Target, a YacL family protein from Thaumasiovibrio: MEYEFKKNTLDGTFFATFSMGHEVIGRWLLDEVGSEPEGVRALLLECASLTLSQSEWRKMGREFSLLIQNGEVTVLANVLLTDNPELDEQHQQQHLDYYDDELTAICGLEDFQALLQDWLDFICGR

Starting minibinder, 91 residues: QEEEEEDRRMQRILIAYFRLAVHQMRRAGMSEERIERYRQLFDEYLRQRRRTGLTFRQYLRQRGMGEEYGEVYRRLMAFLARIQGRPPRSQ

Predicted structure:
Amino acid sequence: MEYEFKKNTLDGTFFATFSMGHEVIGRWLLDEVGSEPEGVRALLLECASLTLSQSEWRKMGREFSLLIQNGEVTVLANVLLTDNPELDEQHQQQHLDYYDDELTAICGLEDFQALLQDWLDFICGR
Amino acid sequence: QEEEEEDRRMQRILIAYFRLAVHQMRRAGMSEERIERYRQLFDEYLRQRRRTGLTFRQYLRQRGMGEEYGEVYRRLMAFLARIQGRPPRSQ
Repeated sequence: MEYEFKKNTLDGTFFATFSMGHEVIGRWLLDEVGSEPEGVRALLLECASLTLSQSEWRKMGREFSLLIQNGEVTVLANVLLTDNPELDEQHQQQHLDYYDDELTAICGLEDFQALLQDWLDFICGR
Repeated sequence: QEEEEEDRRMQRILIAYFRLAVHQMRRAGMSEERIERYRQLFDEYLRQRRRTGLTFRQYLRQRGMGEEYGEVYRRLMAFLARIQGRPPRSQ
């Protein structure tokens, strides 16, 4: 998993690019976590706790959701959360804002922690 | 134009579900060779799905693989329920 962060100095918005197969992690980071350092620190503490325990952790977002289980992190778009995926053929389109982007990504917990630390360093100005 | 866009969106959803199914195959200990066969079948399925109207499970059932994939599908549904904080379907 490779990524790069940028900040638009004119309006202060953040931009993140991720390697192929991990783009939804960037969207989750920007849209669900944002640029509040205390929120990122809380996530890092949660990840450290999960590294020491074998428990799982989940967080439902507004558009993206996260599951950490057995040292693996899954991020997915909420459009995928249904009781029966095979029954959606009647309406081929749900309300989707992400036509060209991947809808799910998986990475290791260690890579996820490194990402969060790098994001924290970036938003704090390093 | 709009029908093609709707089809592309549905195809992206199906691809995402299949990626999650592959994850469940690996967690269940399925060999990479067997997983690659499922990938080939999924690619074939995507090319004809609009013409046949089949779901991927139905497509695999016609090829004698429905029982094995049925277990993968059950694991996928349990995984999606777990993300939502719901108990997996045990029945």

The site spanned a target sheet carrying Leu67, Thr74 and Leu76, and an acid-rich stretch from Leu80 to Ile106. Binder helix 1 lay along that stretch, while helix 4 reached the sheet and target Leu81. All structures and binding outcomes here were computational predictions, not experimental measurements. Below, residues belong to the binder unless assigned to the target.

The first mutant, Ile83Val, shortened a helix 4 side chain resting against target Leu67, Leu76 and Leu81. It was superior by the score and became the incumbent. Valine kept those partners, and Arg27 gained a salt bridge to target Glu72. The smaller branched residue may have seated more easily on this hydrophobic patch.

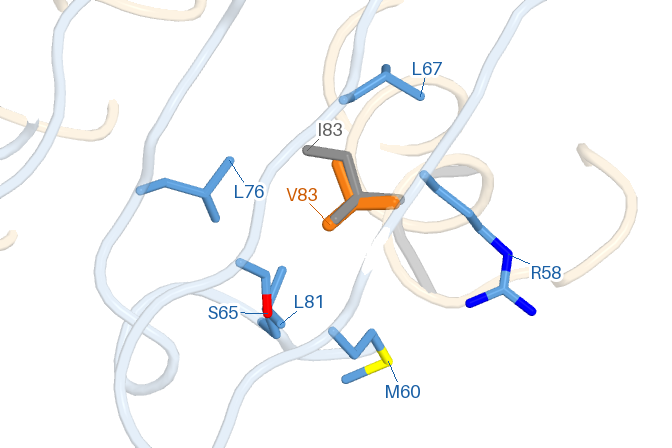
Ile83Val near target Leu67, Leu76 and Leu81, with the old side chain gray, the new one orange and target residues blue. Here and below, any dashes link polar atoms that lie close in one sampled model; some don't hold up in repeat predictions, and the text doesn't count them.

In Tyr17Trp + Arg19Lys + Gln24Glu + Gly70Ala, the first two sites, both on helix 1, had target partners. Tyr17 had touched target Leu80 and Pro85, hydrogen-bonding to the former's backbone, and Arg19 had paired with target Glu102. The calculation favored the mutant, and all four mutations were carried forward. Tryptophan kept the old contacts and added target Thr82, while lysine kept the salt bridge and bonded to the target Thr104 backbone. The broader ring and added bond plausibly helped, though neither was tested alone.

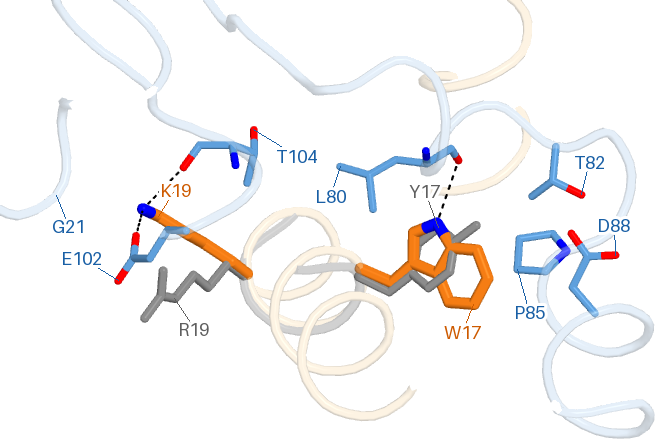
Tyr17Trp and Arg19Lys with target Leu80, Thr82, Pro85, Glu102 and Thr104.

Met77Asp replaced a helix 4 residue lying against target Pro85. It was predicted to be strongly deleterious. Aspartate found no lasting partner, the binder shifted, and Arg9 lost target Leu96. Trading a nonpolar contact for a negative charge near an acidic surface may have been costly in this background.

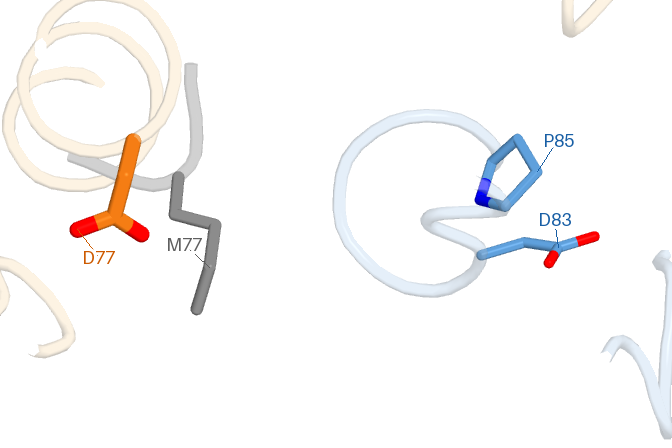
Met77Asp with target Asp83 and Pro85.

Gly85Pro altered the loop after helix 4, where glycine had grazed target Arg58. The calculation heavily disfavored it. Proline met that arginine more fully, but the binder moved and Trp17 lost target Thr82. The rigid ring probably restricted a turn that glycine allowed.

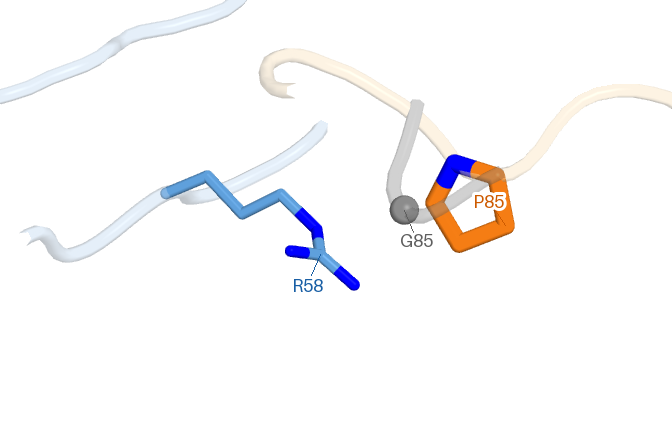
Gly85Pro beside target Arg58.

Next came Met10Gln + Arg12Met + Tyr73Met + Val83Leu. Met10 had touched target Glu89 and Gln92, Arg12 had bonded to the backbone of target Tyr99 and Asp101, Tyr73 had met target Pro85, and Val83 had occupied the leucine patch. The mutant was far inferior by the score. Met12 lacked those bonds, Gln10 and Met73 made only faint contact, and Leu83 left target Leu76 for Arg58, Met60 and Ser65. With the pose also displaced, no single cause stood out.

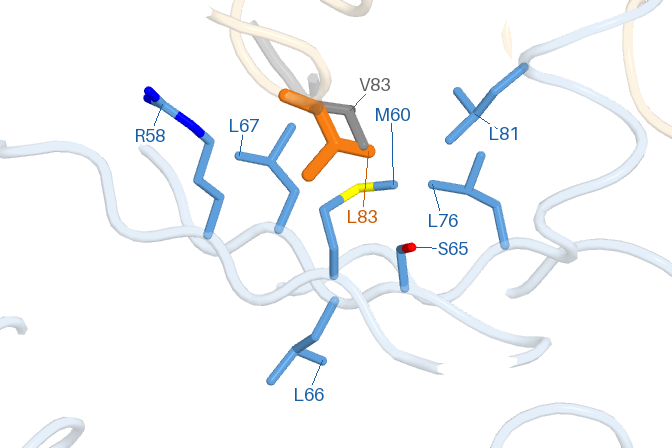
Val83Leu among target Arg58, Met60, Ser65, Leu67, Leu76 and Leu81.

Arg9Tyr + Lys19Ala + Gly85Arg changed the residues facing target Leu96, Glu102 and Arg58, respectively. A large penalty was predicted. Tyr9 added target Gln92 and Gln94, and Arg85 made a backbone hydrogen bond to target Arg58. Alanine, however, could make neither of lysine's polar links, which may have outweighed those gains.

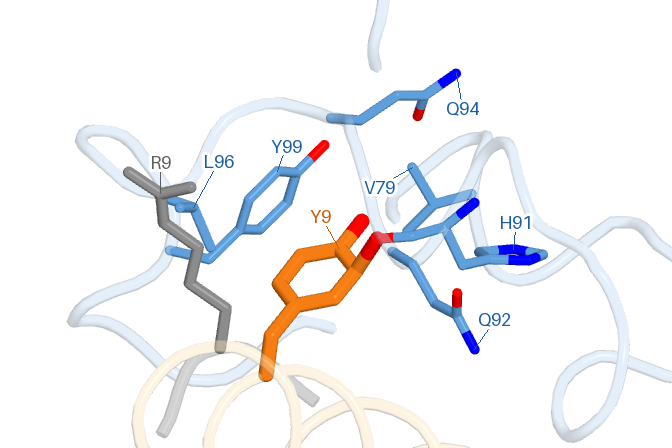
Arg9Tyr near target Gln92, Gln94 and Leu96.

Trp17Met + His23Asn + Gly85Ser involved the ring at target Leu80, a histidine bonded to target Glu72, and the glycine near target Arg58. It was strongly disfavored by the calculation. Asn23 and Ser85 preserved the old contacts, but Met17 touched only target Asn84 in a shifted pose. Losing the ring and its hydrogen-bond donor seemed the likeliest cause.

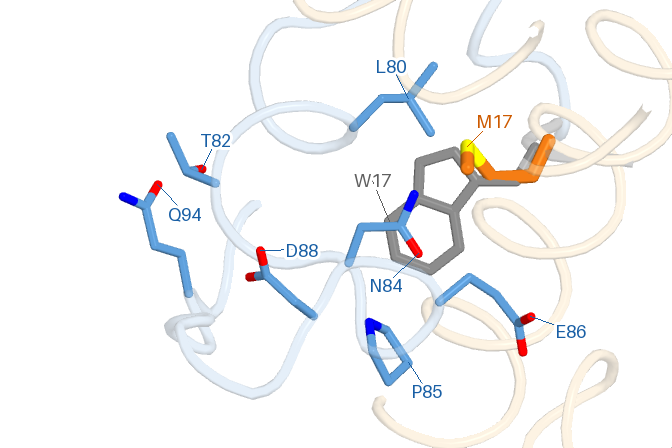
Trp17Met near target Leu80, Thr82, Asn84 and Pro85.

Ala16Val enlarged a helix 1 residue sitting against target Leu80. By the score it was much inferior, and no reliable placement of the binder emerged. The helix probably lay too close to the target there to accommodate a branched side chain.

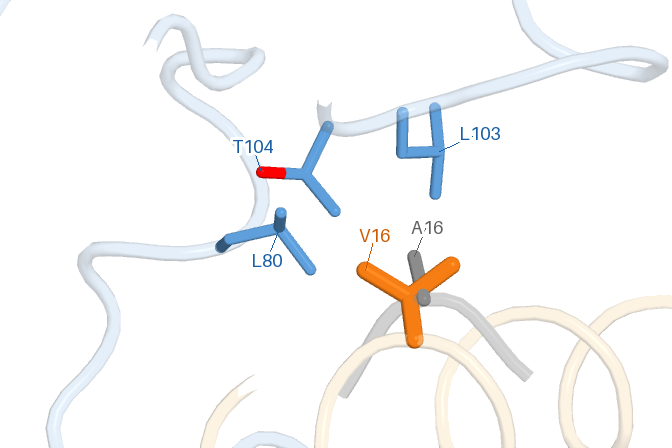
Ala16Val with target Leu80, Leu103 and Thr104.

In Arg9Met + Arg61Tyr + Arg89Leu, the arginines had respectively touched target Leu96, paired with target Glu86, and had no regular partner. The combination was predicted to be neutral and was not retained. Methionine kept the leucine contact, Tyr61 lost the salt bridge, and Leu89 brushed target Asp83. A long aliphatic chain apparently sufficed at position 9.

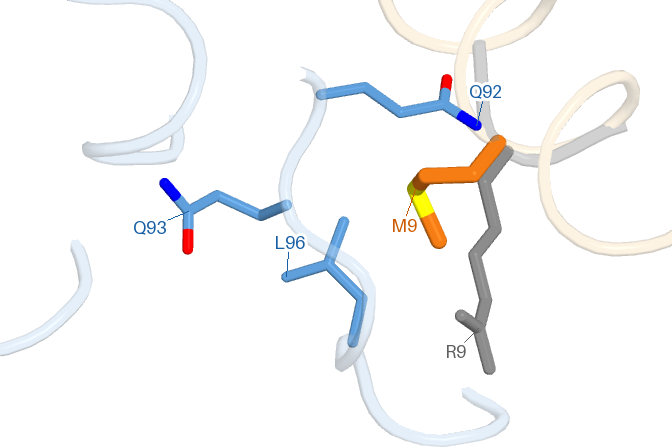
Arg9Met near target Gln92, Gln93 and Leu96.

Tyr73Leu + Phe79Leu + Gln84Met remodeled helix 4, where the old residues had met target Pro85, Leu67 with Thr74, and Met60 with Leu81, respectively. The calculation disfavored it by a wide margin. Leu73 moved to target Glu86, Leu79 lost target Thr74, and Met84 lost target Met60. Thinner coverage of the sheet may have contributed to the accompanying shift.

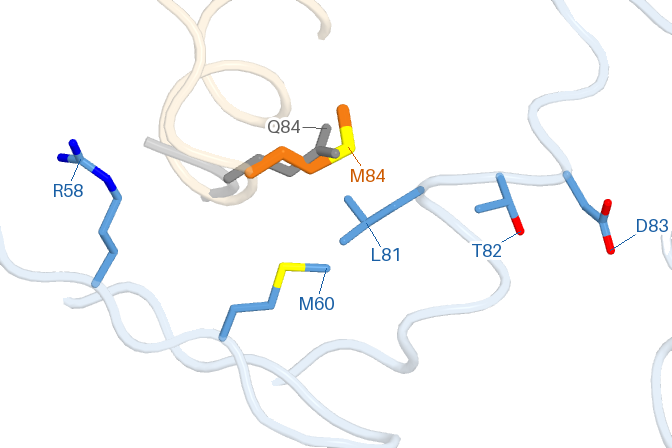
Gln84Met near target Arg58, Met60 and Leu81.

Glu6Arg + Ile15Arg + Met77Asp combined an earlier mutation with two on helix 1. Glu6 had skimmed target Gln92 and Gln93, Ile15 had no stable contact, and Met77 had touched target Pro85. The mutant was predicted to be beneficial and took over as incumbent with all three mutations. Arg6 only grazed target Glu89, and Arg15 and Asp77 had no lasting partners, but the binder resettled with Met10 and Ile13 against target Pro85. The arginines may have offset the aspartate's charge near this acidic target; direct contacts did not explain the gain.

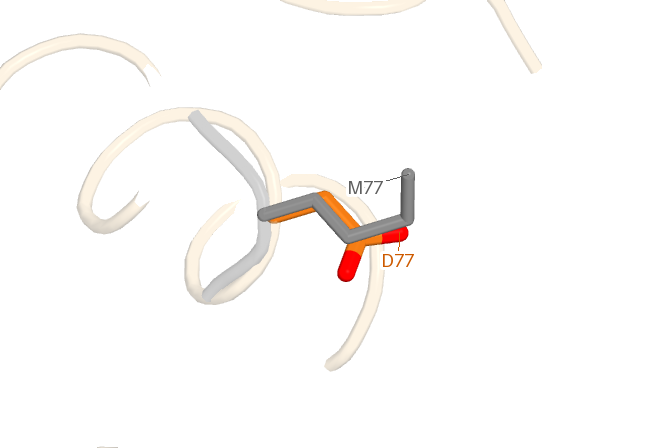
Met77Asp, with the old binder laid onto the new pose and no target residue close enough to draw.

Arg9Trp + Lys19Asn + Leu20Gln replaced helix 1 residues that had engaged target Gln92 and Leu96, Glu102 and Thr104, and Thr104, respectively. It was markedly inferior by the score, with no trustworthy docking arrangement. Added bulk, lost charge or lost hydrophobic contact could each have been responsible.

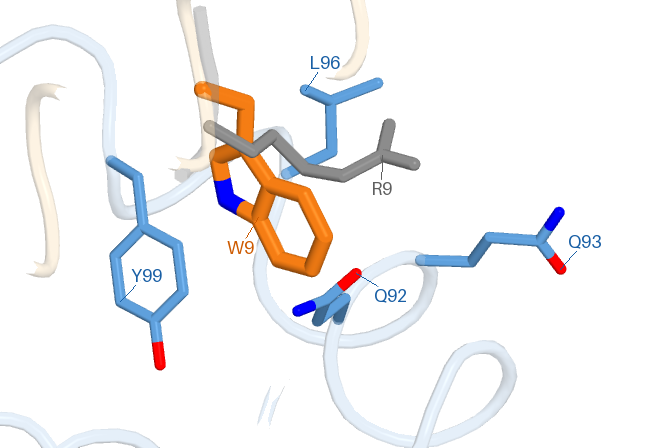
Arg9Trp laid onto the earlier design's pose, near target Gln92, Leu96 and Tyr99.

Gln1Ser + Met30Arg + Gln84Ala changed two noncontacting loop residues and the glutamine against target Met60 and Leu81. The predicted effect was severely deleterious. Alanine scarcely reached those partners, and Trp17 lost target Leu80, suggesting a disturbance that extended to helix 1.

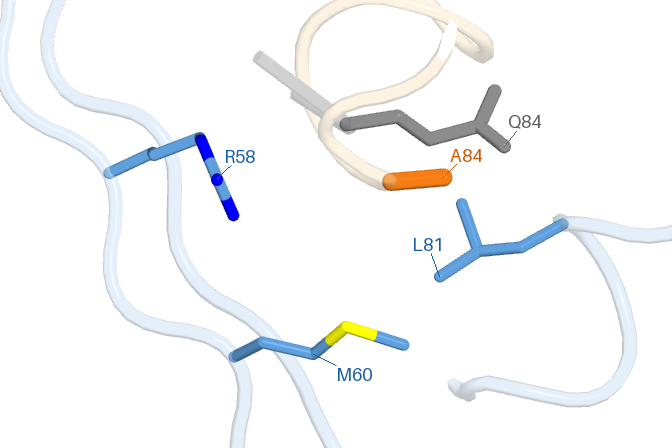
Gln84Ala with target Arg58, Met60 and Leu81.

Arg34Tyr + Leu41Ala + Gln84Ala paired the same truncation with mutations at two helix 2 sites lacking target partners. The score was essentially unchanged, and the incumbent stayed. Ala84 again made only slight contact, but this time Trp17 kept target Leu80. The contacts did not reveal why this background tolerated alanine.

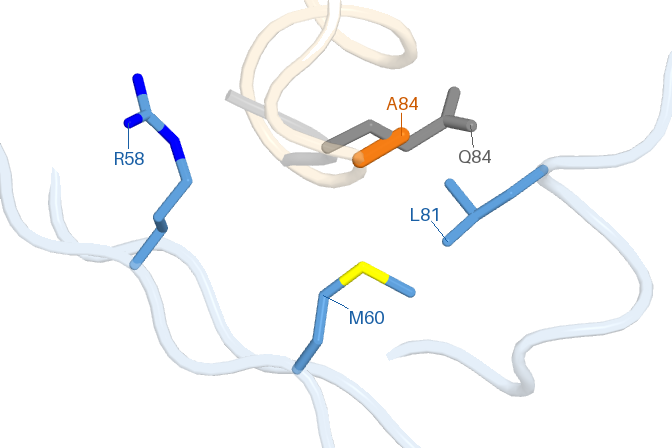
Gln84Ala beside target Arg58, Met60 and Leu81.

Before Met10Asp + Leu20Thr + Val83Met, the three positions had touched target Pro85 and Glu86, Thr104, and the leucine patch, respectively. The calculation strongly disfavored the mutant. Asp10 kept only the proline, Thr20 hardly reached the threonine, and Met83 left target Leu67 and Leu76 as the binder shifted. Like leucine earlier, methionine reached toward target Arg58, Met60 and Ser65, hinting that the patch preferred a beta-branched residue.

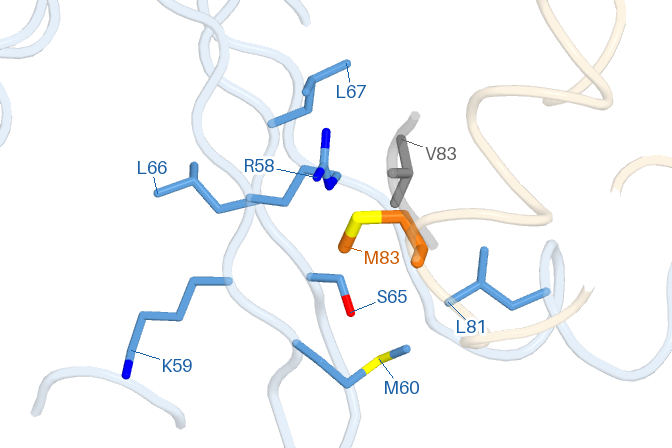
Val83Met among target Arg58, Met60, Ser65, Leu67 and Leu81.

Arg49Glu + Arg82Ile + Gln84Asn replaced arginines paired with target Glu86 and Glu56, along with the glutamine at target Met60 and Leu81. It was inferior by the score. Both salt bridges vanished, although Ile82 touched target Glu56 and Leu67, and Asn84 made only glancing contact. Reduced charge complementarity was a plausible contributor.

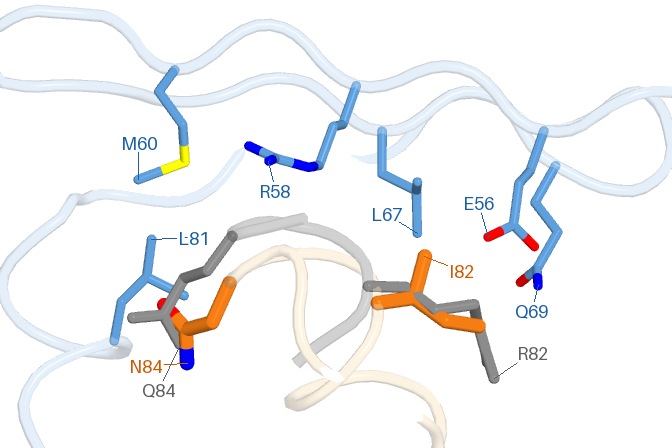
Arg82Ile and Gln84Asn near target Glu56, Arg58, Met60, Leu67 and Leu81.

Arg6Tyr + Arg12Thr + Lys19Thr + His23Arg ran along helix 1. Arg6 had brushed target Glu89, while the others had made polar links to target Tyr99, Glu102 with Thr104, and Glu72, respectively. It was predicted to be highly deleterious. The pose moved, and Arg23 gained a salt bridge to target Glu72 and a hydrogen bond to target Thr74. Both threonines lost their predecessors' polar links, probably for lack of reach and charge.

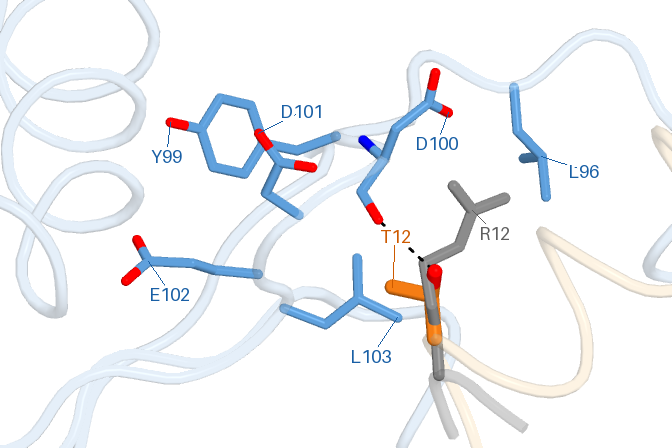
Arg12Thr near target Tyr99, Asp101 and Leu103.

Gln84Ala was then tried alone, trimming the side chain at target Met60 and Leu81. The calculation sharply disfavored it. Alanine only grazed these residues and target Arg58. The glutamine's reach therefore appeared important in the incumbent, although the helix 2 mutations had somehow masked its loss.

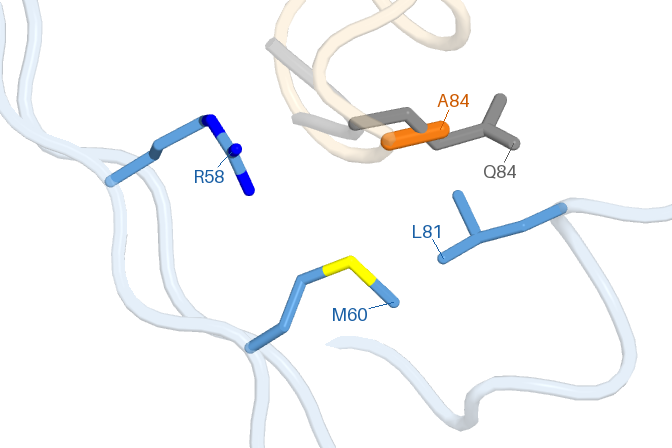
Gln84Ala near target Arg58, Met60 and Leu81.

In Glu5Ser + Arg12Asn + Lys19Tyr, Glu5 had skimmed target Leu96, Arg12 had engaged target Tyr99 and Leu103, and Lys19 had linked to target Glu102 and Thr104. The mutant was greatly inferior by the score. Ser5 lost contact, and Asn12 kept the backbone bond but not the leucine. Tyr19 lay against target Thr104 and Ile106 without lysine's polar links. Removing positive charge beside this acidic loop again seemed a likely liability.

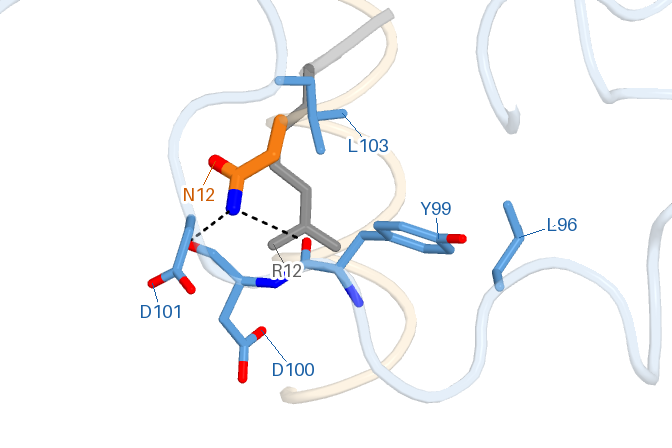
Arg12Asn near target Tyr99, Asp100, Asp101 and Leu103.

The best design carried Glu6Arg + Ile15Arg + Tyr17Trp + Arg19Lys + Gln24Glu + Gly70Ala + Met77Asp + Ile83Val. It was far superior to the start by the score, and its interface was predicted with confidence.

Final sequence: QEEEERDRRMQRILRAWFKLAVHEMRRAGMSEERIERYRQLFDEYLRQRRRTGLTFRQYLRQRGMGEEYAEVYRRLDAFLARVQGRPPRSQ

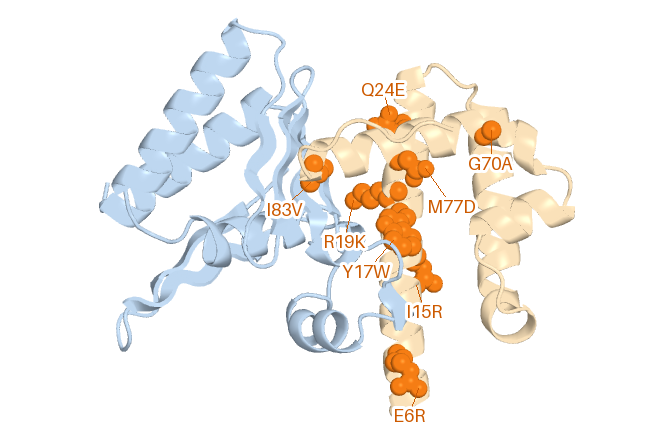
The whole final complex, with the target pale blue, the binder pale orange and side chains that differ from the start as orange spheres.

Overall, the predictions favored a snug nonpolar center bordered by positive charge. On helix 1, that meant Ile13, a small Ala16 and a hydrogen-bonding aromatic Trp17 around target Leu80 and Pro85. Long basic residues at 12 and 19 served the target's loop from Tyr99 to Thr104, with Leu20 against target Thr104 and His23 bonded to target Glu72. On helix 4, the preferred set was Phe79 and a compact, beta-branched Val83 on the target's leucine patch, Gln84 reaching target Met60 and Leu81, and Arg82 paired with target Glu56.

The clearest things to avoid were extra bulk at 16, proline at 85, and, without accompanying mutations, alanine at 84 or aspartate at 77. Uncharged residues at 12 or 19, leucine or methionine at 83, and loss of the ring at 17 were also disfavored, though only ever tested in combination.